# Side-chain replacements in a minibinder against a mycothiol-dependent enzyme

The target was a mycothiol-dependent enzyme of the maleylpyruvate isomerase family, from Mycobacteriales: MPKPAVLMARDERSDLLDFLRTLTPEQWNAPSLCRGWSVKDVAAHMISYDDLGIVGMTKRLVKGRLIWANEAGVEEYRHLSATELLETFEQRLTPAGLTAGLGGMIGLVDGTIHHQDIRRALDQPRTIPSERLATVIAAVPSNPRLGAHKRIKGLRLVATDLDWAHGQGQEVRGPAEAIMMAISGRADALSDLAGAGHSTLAARVEIDAAKHDQ

The starting design was a 65-residue minibinder: MSYEEQWEKLMEIFLKEIAKLLKSGEVTKEEVEDAIRDWARELAYNPSEFEENAMRILEEALKEL

Here is the predicted structure of the unmutated complex.
């Protein structure tokens, strides 16, 4: 019986919290895979929408447009120490607000990808539980906030460690986590992928990464 | 309901809230139009269709207020 997405999102936040507690001050301040954001900024982003009501969230999305809305949330938390941020993060293990949306899928997808933004930046890999990873990768191609649809057009994606494939065309294959990260715009993951479609995907990922702070 | 349909319904909820914020003056028409254009450009498969649908839903919501 599949676990509800909101419970997976809580498990994902709990796994990240455990990892964040091990970080040195240098690691907290290190760049993440999200251009312009430190590891600390990524952690803040993941919980920055949880305390907004529908009115506040709507204002943030209108006033910040898409590009600036995430930065506004991060800026609100930059005055916190790492310790204060960890305390807030621990209080928000179960997603709320927007991140609880779509039965918890918004928080699950965002949380899983951004945890990997941190892990890859610090070169400290983890194994994502396979049910969670399978749930996330199934949603990524059609998630409008990730923009994956334009990167994967005309490609066939084949996971090597899960029973999952998507699309038609030249093949890109590799670990499901690497597919998830690459089609979500993270060029770092491209080195884990192979296939005739690799150069096409790589060109699209590099172009998109240059355009936006995410 | 498909994942795409769930996202579409979420967008409708936000557009209805935007209509209330326009009527109250908490956001401006220009701010809303700019935001919808940005969302269409960055997120939609068909930006023109997205903008047309979003503006239609917004106008309908404003008439009901």
């Amino acid at each position: 019986m599949p676990k509800p997405a909101v419970l997976m999102a809580r498990d994902e936040r709990s796994d990240l919290l455990d990892f964040l507690r091990t970080l040195t001050p240098e690691q907290w301040n290190a760049p993440s895979l999200c251009r312009g954001w430190s590891v600390k900024d990524v952690a803040a982003h993941m919980i920055s929408y949880d305390d907004l009501g529908i009115v506040g969230m709507t204002k943030r999305l209108v006033k910040g447009r898409l590009i600036w809305a995430n930065e506004a949330g991060v800026e609100e938390y930059r005055h916190l120490s790492a310790t204060e941020l960890l305390e807030t993060f621990e209080q928000r293990l179960t997603p709320a607000g927007l991140t609880a949306g779509l039965g918890g899928m918004i928080g699950l997808v965002d949380g899983t990808i951004h945890h990997q933004d941190i892990r890859r930046a610090l070169d400290q890999p983890r194994t994502i539980p396979s049910e969670r990873l399978a749930t996330v990768i199934a949603a990524v191609p059609s998630n409008p906030r990730l923009g994956a649809h334009k990167r994967i057009k005309g490609l066939r994606l084949v996971a090597t460690d899960l029973d999952w494939a998507h699309g038609q065309g030249q093949e890109v294959r590799g670990p499901a986590e690497a597919i998830m990260m690459a089609i979500s715009g993270r060029a770092d993951a491209l080195s884990d992928l192979a296939g005739a479609g690799h150069s096409t995907l790589a060109a699209r990922v590099e172009i998109d990464a240059a355009k936006h702070d995410q | 309901m498909s994942y795409e349909e769930q996202w579409e319904k979420l967008m409708e909820i936000f557009l209805k809230e935007i209509a209330k914020l326009l009527k109250s003056g908490e956001v401006t028409k220009e701010e809303v139009e700019d935001a919808i254009r940005d969302w269409a450009r960055e997120l939609a498969y068909n930006p023109s269709e997205f903008e047309e649908n979003a503006m239609r839903i917004l106008e309908e919501a404003l008439k009901e207020l």

The site combined hydrophobic surfaces with basic side chains. The binder's first helix ran from a patch around target L102, N143 and P144 to a target helix bearing I54, T58, L61 and V62. Its second helix met target L66, and its acidic residues paired with target K59, K63 and R65. All structures and outcomes here were predicted, and none came from measurement. Replacements always refer to the binder.

Mutant 1. E17D+E31A changed E17, which lay against target I54 and T58, and E31, which formed a salt bridge with target K63. The mutant ranked worse than the start. It could not be placed reliably on the target, so its contacts were unknown. Aspartate's shorter reach or the removal of the charge pair may have been responsible.

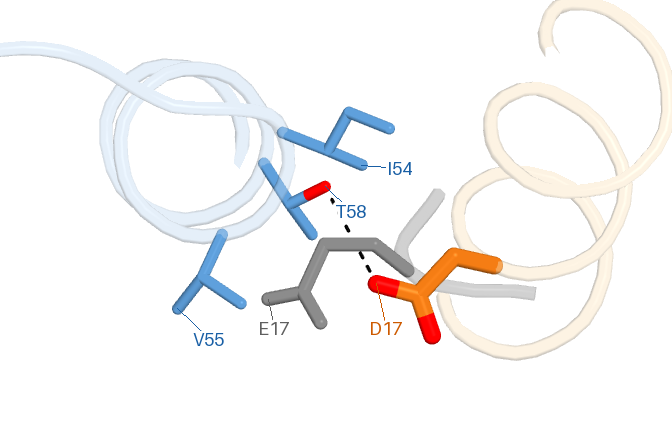
E17D is shown with the old side chain in gray, the new one in orange, and target I54, V55 and T58 in blue. Here and below, any dashes link polar atoms that lie close in one sampled model; only those that persist from model to model count as bonds in the text.

Mutant 2. In F14Y+L43F, the original F14 touched target I54, M57, T58, L61 and L98, while L43 touched target L66 and R145. The ranking hardly moved, and the start was retained. Y14 kept the same partners and F43 added target P144, but binder W39 lost target V62, so gain and loss may have cancelled.

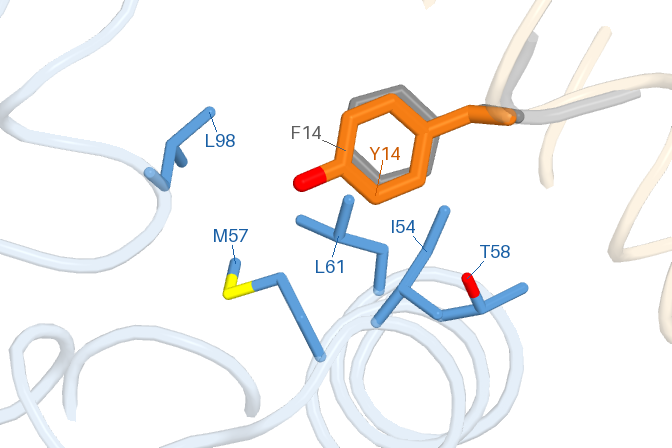
F14Y is shown with target I54, M57, T58, L61 and L98.

Mutant 3. L10V+E17D shortened L10, which grazed target L98, L102 and I106, and E17, which rested on target I54 and T58. This pair ranked lower than the start and gave no dependable bound arrangement. Sharing E17D with mutant 1 suggested that glutamate's length mattered, although that replacement was never tested alone.

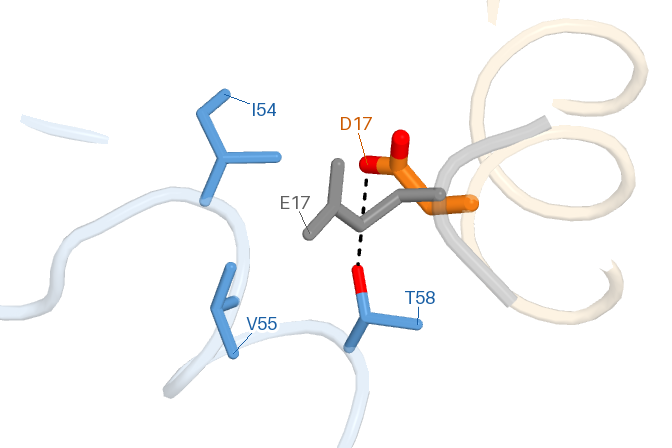
E17D is shown beside target I54, V55 and T58.

Mutant 4. W39F+L43A reduced W39, which contacted target L61, V62 and L66, and L43, which contacted target L66 and R145. It ranked level with the start and was not kept. Both new side chains met target P144 instead, and the backbone of binder A44 hydrogen-bonded to target H149. Binder Y3 lost target L102 and binder E42 lost target L66, suggesting a shift that traded one set of contacts for another.

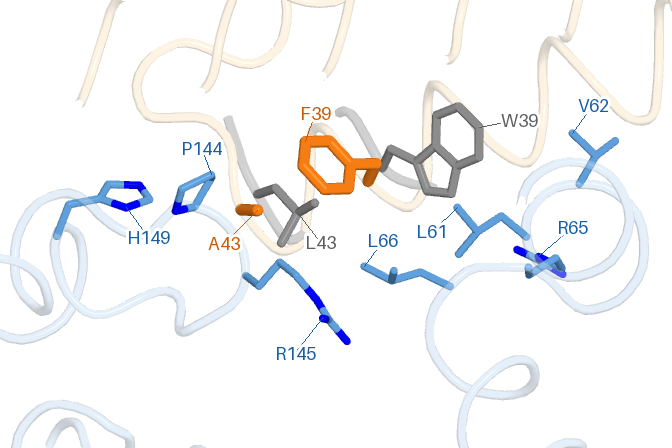
W39F+L43A is shown with target L61, V62, R65, L66, P144, R145 and H149.

Mutant 5. F14W+Y45R replaced F14, on the patch around target M57 and L61, and the loop residue Y45, against target H149. With the ranking essentially unchanged, the start remained the best design so far. W14 held target M57, L61 and L98 but lost I54 and T58, and R45 still met target H149. The larger ring apparently offered no advantage.

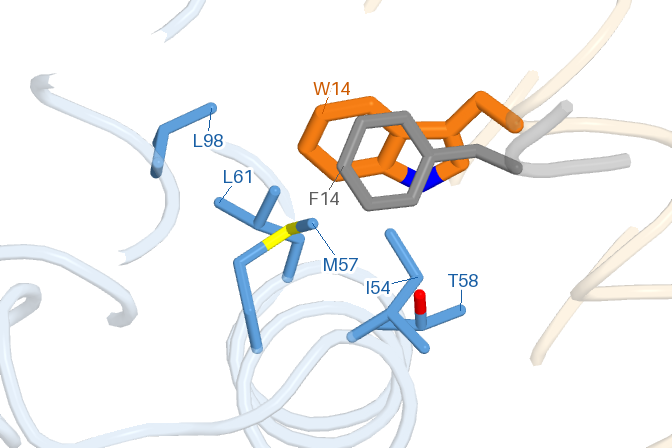
F14W is shown with target I54, M57, T58, L61 and L98.

Mutant 6. T28S+W39F altered T28, a loop residue without lasting target contact, and W39, which lay on target L61, V62 and L66. The result ranked about the same as the start and was set aside. S28 made no lasting contact either, while F39 retained target L61 and L66, so a smaller aromatic ring seemed adequate.

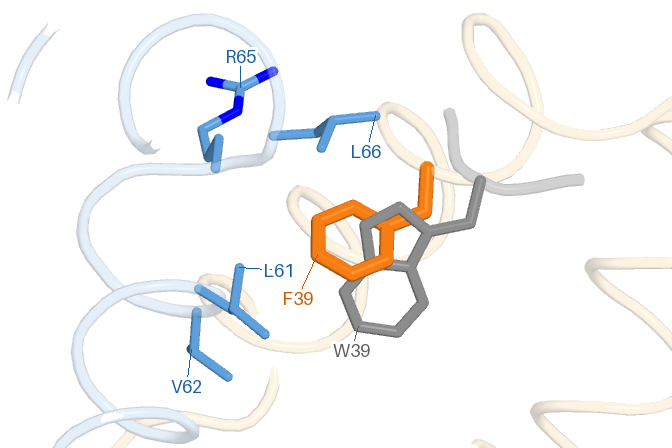
W39F is shown with target L61, V62, R65 and L66.

Mutant 7. I18S+Y45K replaced I18, which pressed against target T58 and V62, and Y45, which touched target H149. It ranked better and became the best design so far. S18 only brushed the same partners, and K45 stayed on target H149. Elsewhere, binder D38 gained a hydrogen bond to the backbone of target L66, and binder F14 lost target L98. Less bulk may have let the helices settle differently, but neither replacement could be credited alone.

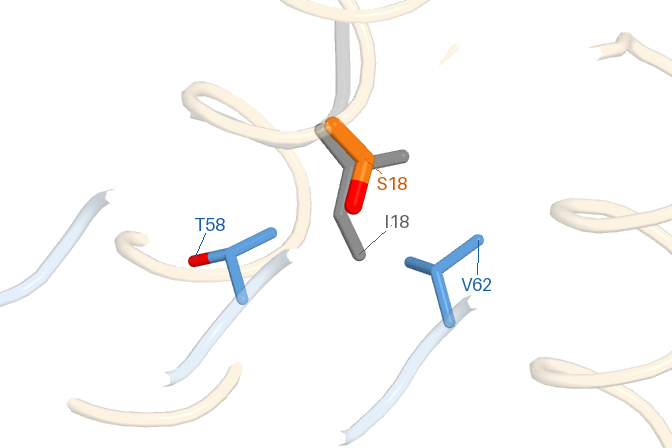
I18S is shown with target T58 and V62.

Mutant 8. F14L+A35W changed F14, now on target M57, T58 and L61, and A35, which scarcely reached target L61 and V62. The mutant ranked lower than mutant 7. L14 kept those partners and W35 leaned on target L61 and V62, but binder E17 lost target I54, binder W39 lost target V62, and binder D38 lost its hydrogen bond. The added tryptophan may have crowded its neighbours.

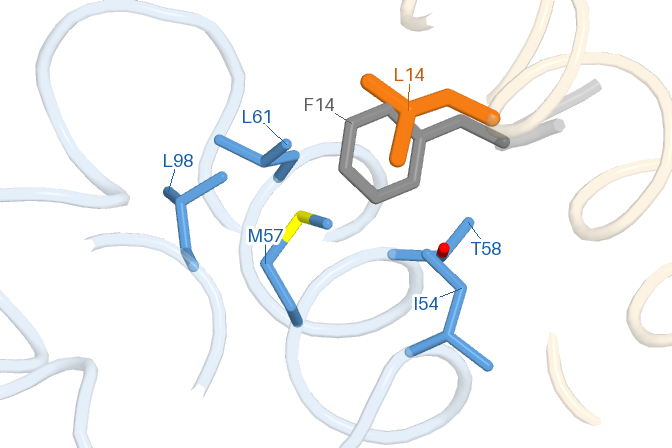
F14L is shown with target I54, M57, T58, L61 and L98.

Mutant 9. L21Y+K45H exchanged L21, which sat against target T58 and K59, and K45, next to target H149. It ranked far worse than mutant 7, and no trustworthy placement emerged. Since position 45 had accepted tyrosine, arginine and lysine, a rigid ring at position 21 was the likelier problem, though histidine was not excluded.

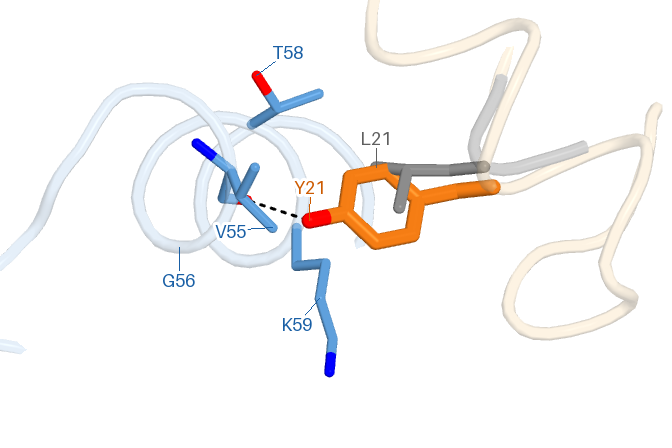
L21Y is shown with target V55, G56, T58 and K59.

Mutant 10. Y3T+E31W replaced Y3, which touched target L102, M105 and A139 and hydrogen-bonded to target N143, and E31, the salt-bridge partner of target K63. The ranking fell far below that of mutant 7, and the new contacts could not be assigned. Threonine probably could not span tyrosine's patch, and tryptophan could not supply a negative charge. Either loss might have mattered.

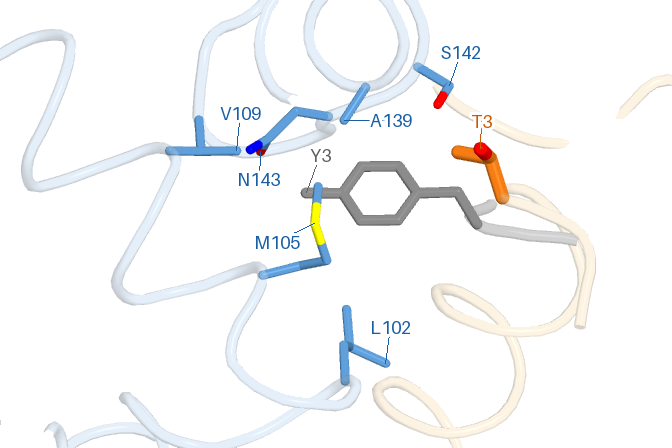
Y3T is shown with target L102, M105, V109, A139, S142 and N143.

Mutant 11. F14V+L21M changed F14, against target M57, T58 and L61, and L21, against target T58 and K59. It ranked on a par with mutant 7, which stayed the best design so far. V14 lost target M57, M21 added target V55, and the hydrogen bond from binder D38 disappeared. Flexible methionine seemed a reasonable stand-in for leucine.

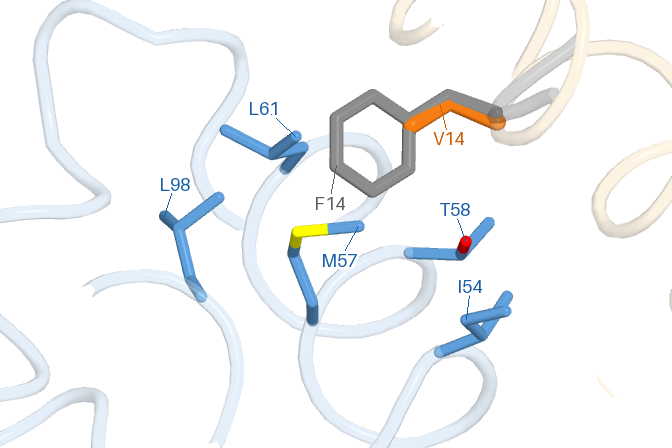
F14V is shown with target I54, M57, T58, L61 and L98.

Mutant 12. F14I+K63A replaced F14, on target M57, T58 and L61, and the binder's own K63, a third-helix residue with no persistent target contact. This mutant ranked higher than mutant 7, and both replacements were carried forward. I14 touched target M57 and L61, while A63 stayed out of the interface. Binder D34 gained contact with target R65, and binder D38 lost its hydrogen bond. Isoleucine may have fitted more comfortably, but the contacts did not clearly explain the gain.

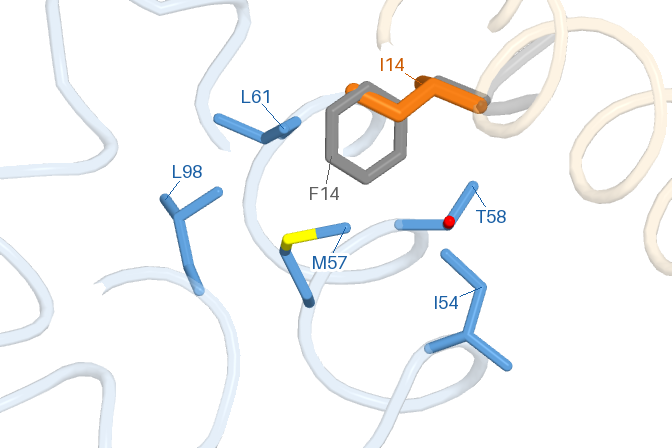
F14I is shown with target I54, M57, T58, L61 and L98.

Mutant 13. I14Y+L43P altered I14, on target M57 and L61, and the second helix's L43, on target L66, P144 and R145. It ranked far lower than mutant 12. Y14 added target T58 and L98, whereas P43 exchanged leucine's contacts for a backbone hydrogen bond to target H149. Despite other new hydrogen bonds, the second helix lost binder D38's salt bridge to target R65 and some packing against target V62 and L66. Tyrosine had been tolerated in mutant 2, so distortion of the helix by proline was the more plausible cause.

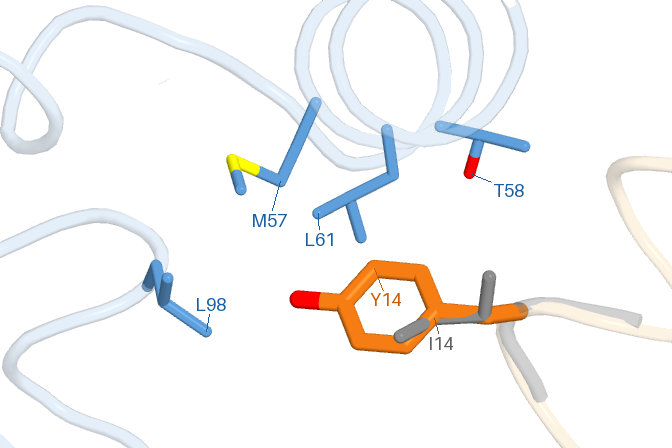
I14Y is shown with target M57, T58, L61 and L98.

Mutant 14. W7Y+E17R replaced W7, set among target L102, I106, N143 and P144, and E17, along target I54, V55 and T58. Compared with mutant 12, it ranked far worse. Y7 hydrogen-bonded to target N143 but lost target I106, and binder Y3 lost target S142. R17 kept glutamate's partners. The smaller ring may have covered less hydrophobic surface, or arginine may have been unwelcome on a target helix carrying lysines.

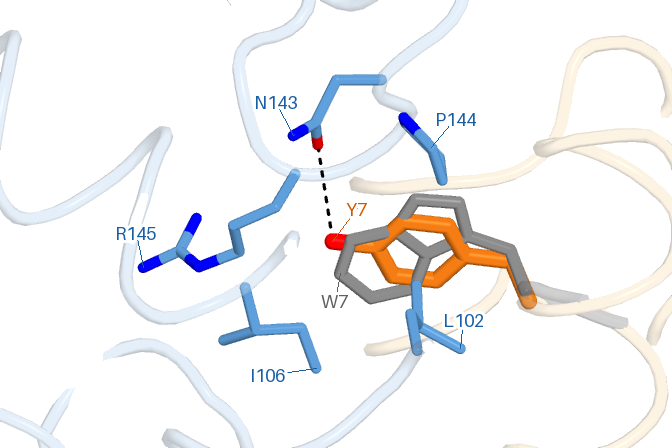
W7Y is shown with target L102, I106, N143, P144 and R145.

Mutant 15. V27L+D38A changed the loop residue V27, which touched target V62, and D38, which formed a salt bridge with target R65. It ranked better than mutant 12 and took over as the best design so far. L27 reached both target V62 and K63. A38 still touched target R65, which now paired with binder D34. Leucine's reach and alanine's preference for helices could each have helped.

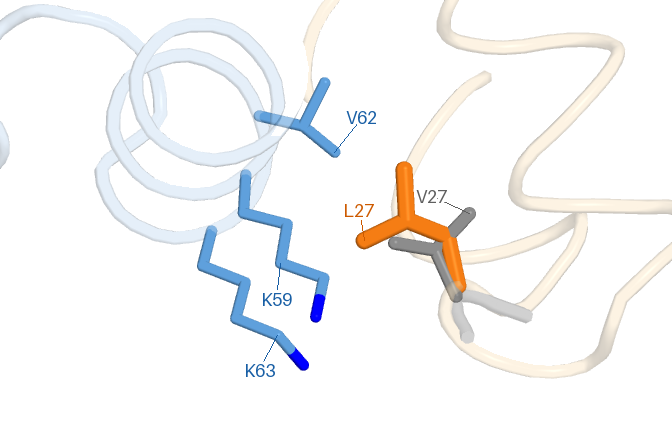
V27L is shown with target K59, V62 and K63.

Mutant 16. R41W+E42R replaced R41, which had no regular target partner, and E42, which lay on target L66 and I67. The ranking was indistinguishable from that of mutant 15, and neither replacement was kept. W41 found no partner, and R42 made the same contacts as glutamate, suggesting that position 42 relied on its carbon chain more than its charge.

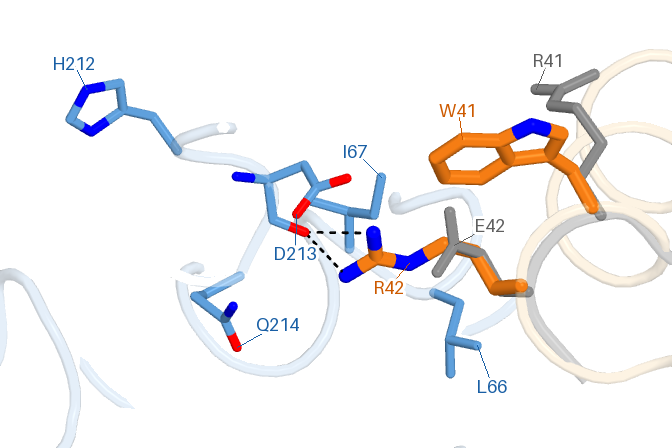
R41W+E42R is shown with target L66, I67, H212, D213 and Q214.

Mutant 17. I14F+D34E changed I14, by now only skimming target M57, T58 and L61, and D34, salt-bridged to target R65. It ranked lower than mutant 15. F14 contacted target I54, M57, T58, L61 and L98, and E34 preserved the salt bridge, so the contacts did not account for the drop.

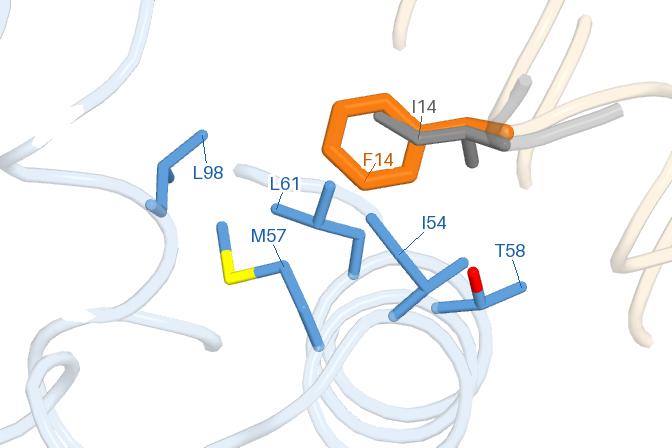
I14F is shown with target I54, M57, T58, L61 and L98.

The best design overall was mutant 15, which carried F14I+I18S+V27L+D38A+Y45K+K63A. It ranked far better than the start, and its interface was predicted with confidence.

Its sequence was: MSYEEQWEKLMEIILKESAKLLKSGELTKEEVEDAIRAWARELAKNPSEFEENAMRILEEALAEL

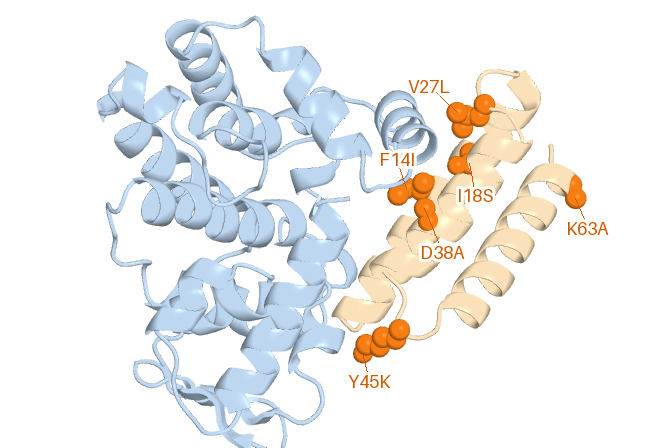
The final complex is shown with the target in pale blue, the binder in pale orange, and side chains that differ from the start as orange spheres.

For this target, the predictions favored large aromatics at the beginning of the first helix: binder Y3 against target L102, M105 and N143, and binder W7 against target I106 and P144. Further along, they favored glutamate at binder position 17 and leucine or methionine at 21, both beside target T58. Isoleucine at 14 and serine at 18 belonged to higher-ranking designs despite touching less of the target, so broader contact was not a reliable guide.

Beyond that helix, the favored design covered target V62 and L66 with binder L27, W39 and L43, and set binder K45 against target H149. It matched target K59, K63 and R65 with the acidic binder residues E26, E31 and D34, respectively. Binder positions 39, 41 and 42 appeared to allow some variation.

The predictions disfavored designs with smaller side chains at binder positions 3 or 7, aspartate or arginine at 17, bulky rings at 21 or 35, no acid at 31, or proline at 43. Because replacements always came in pairs, each of these preferences remained an inference.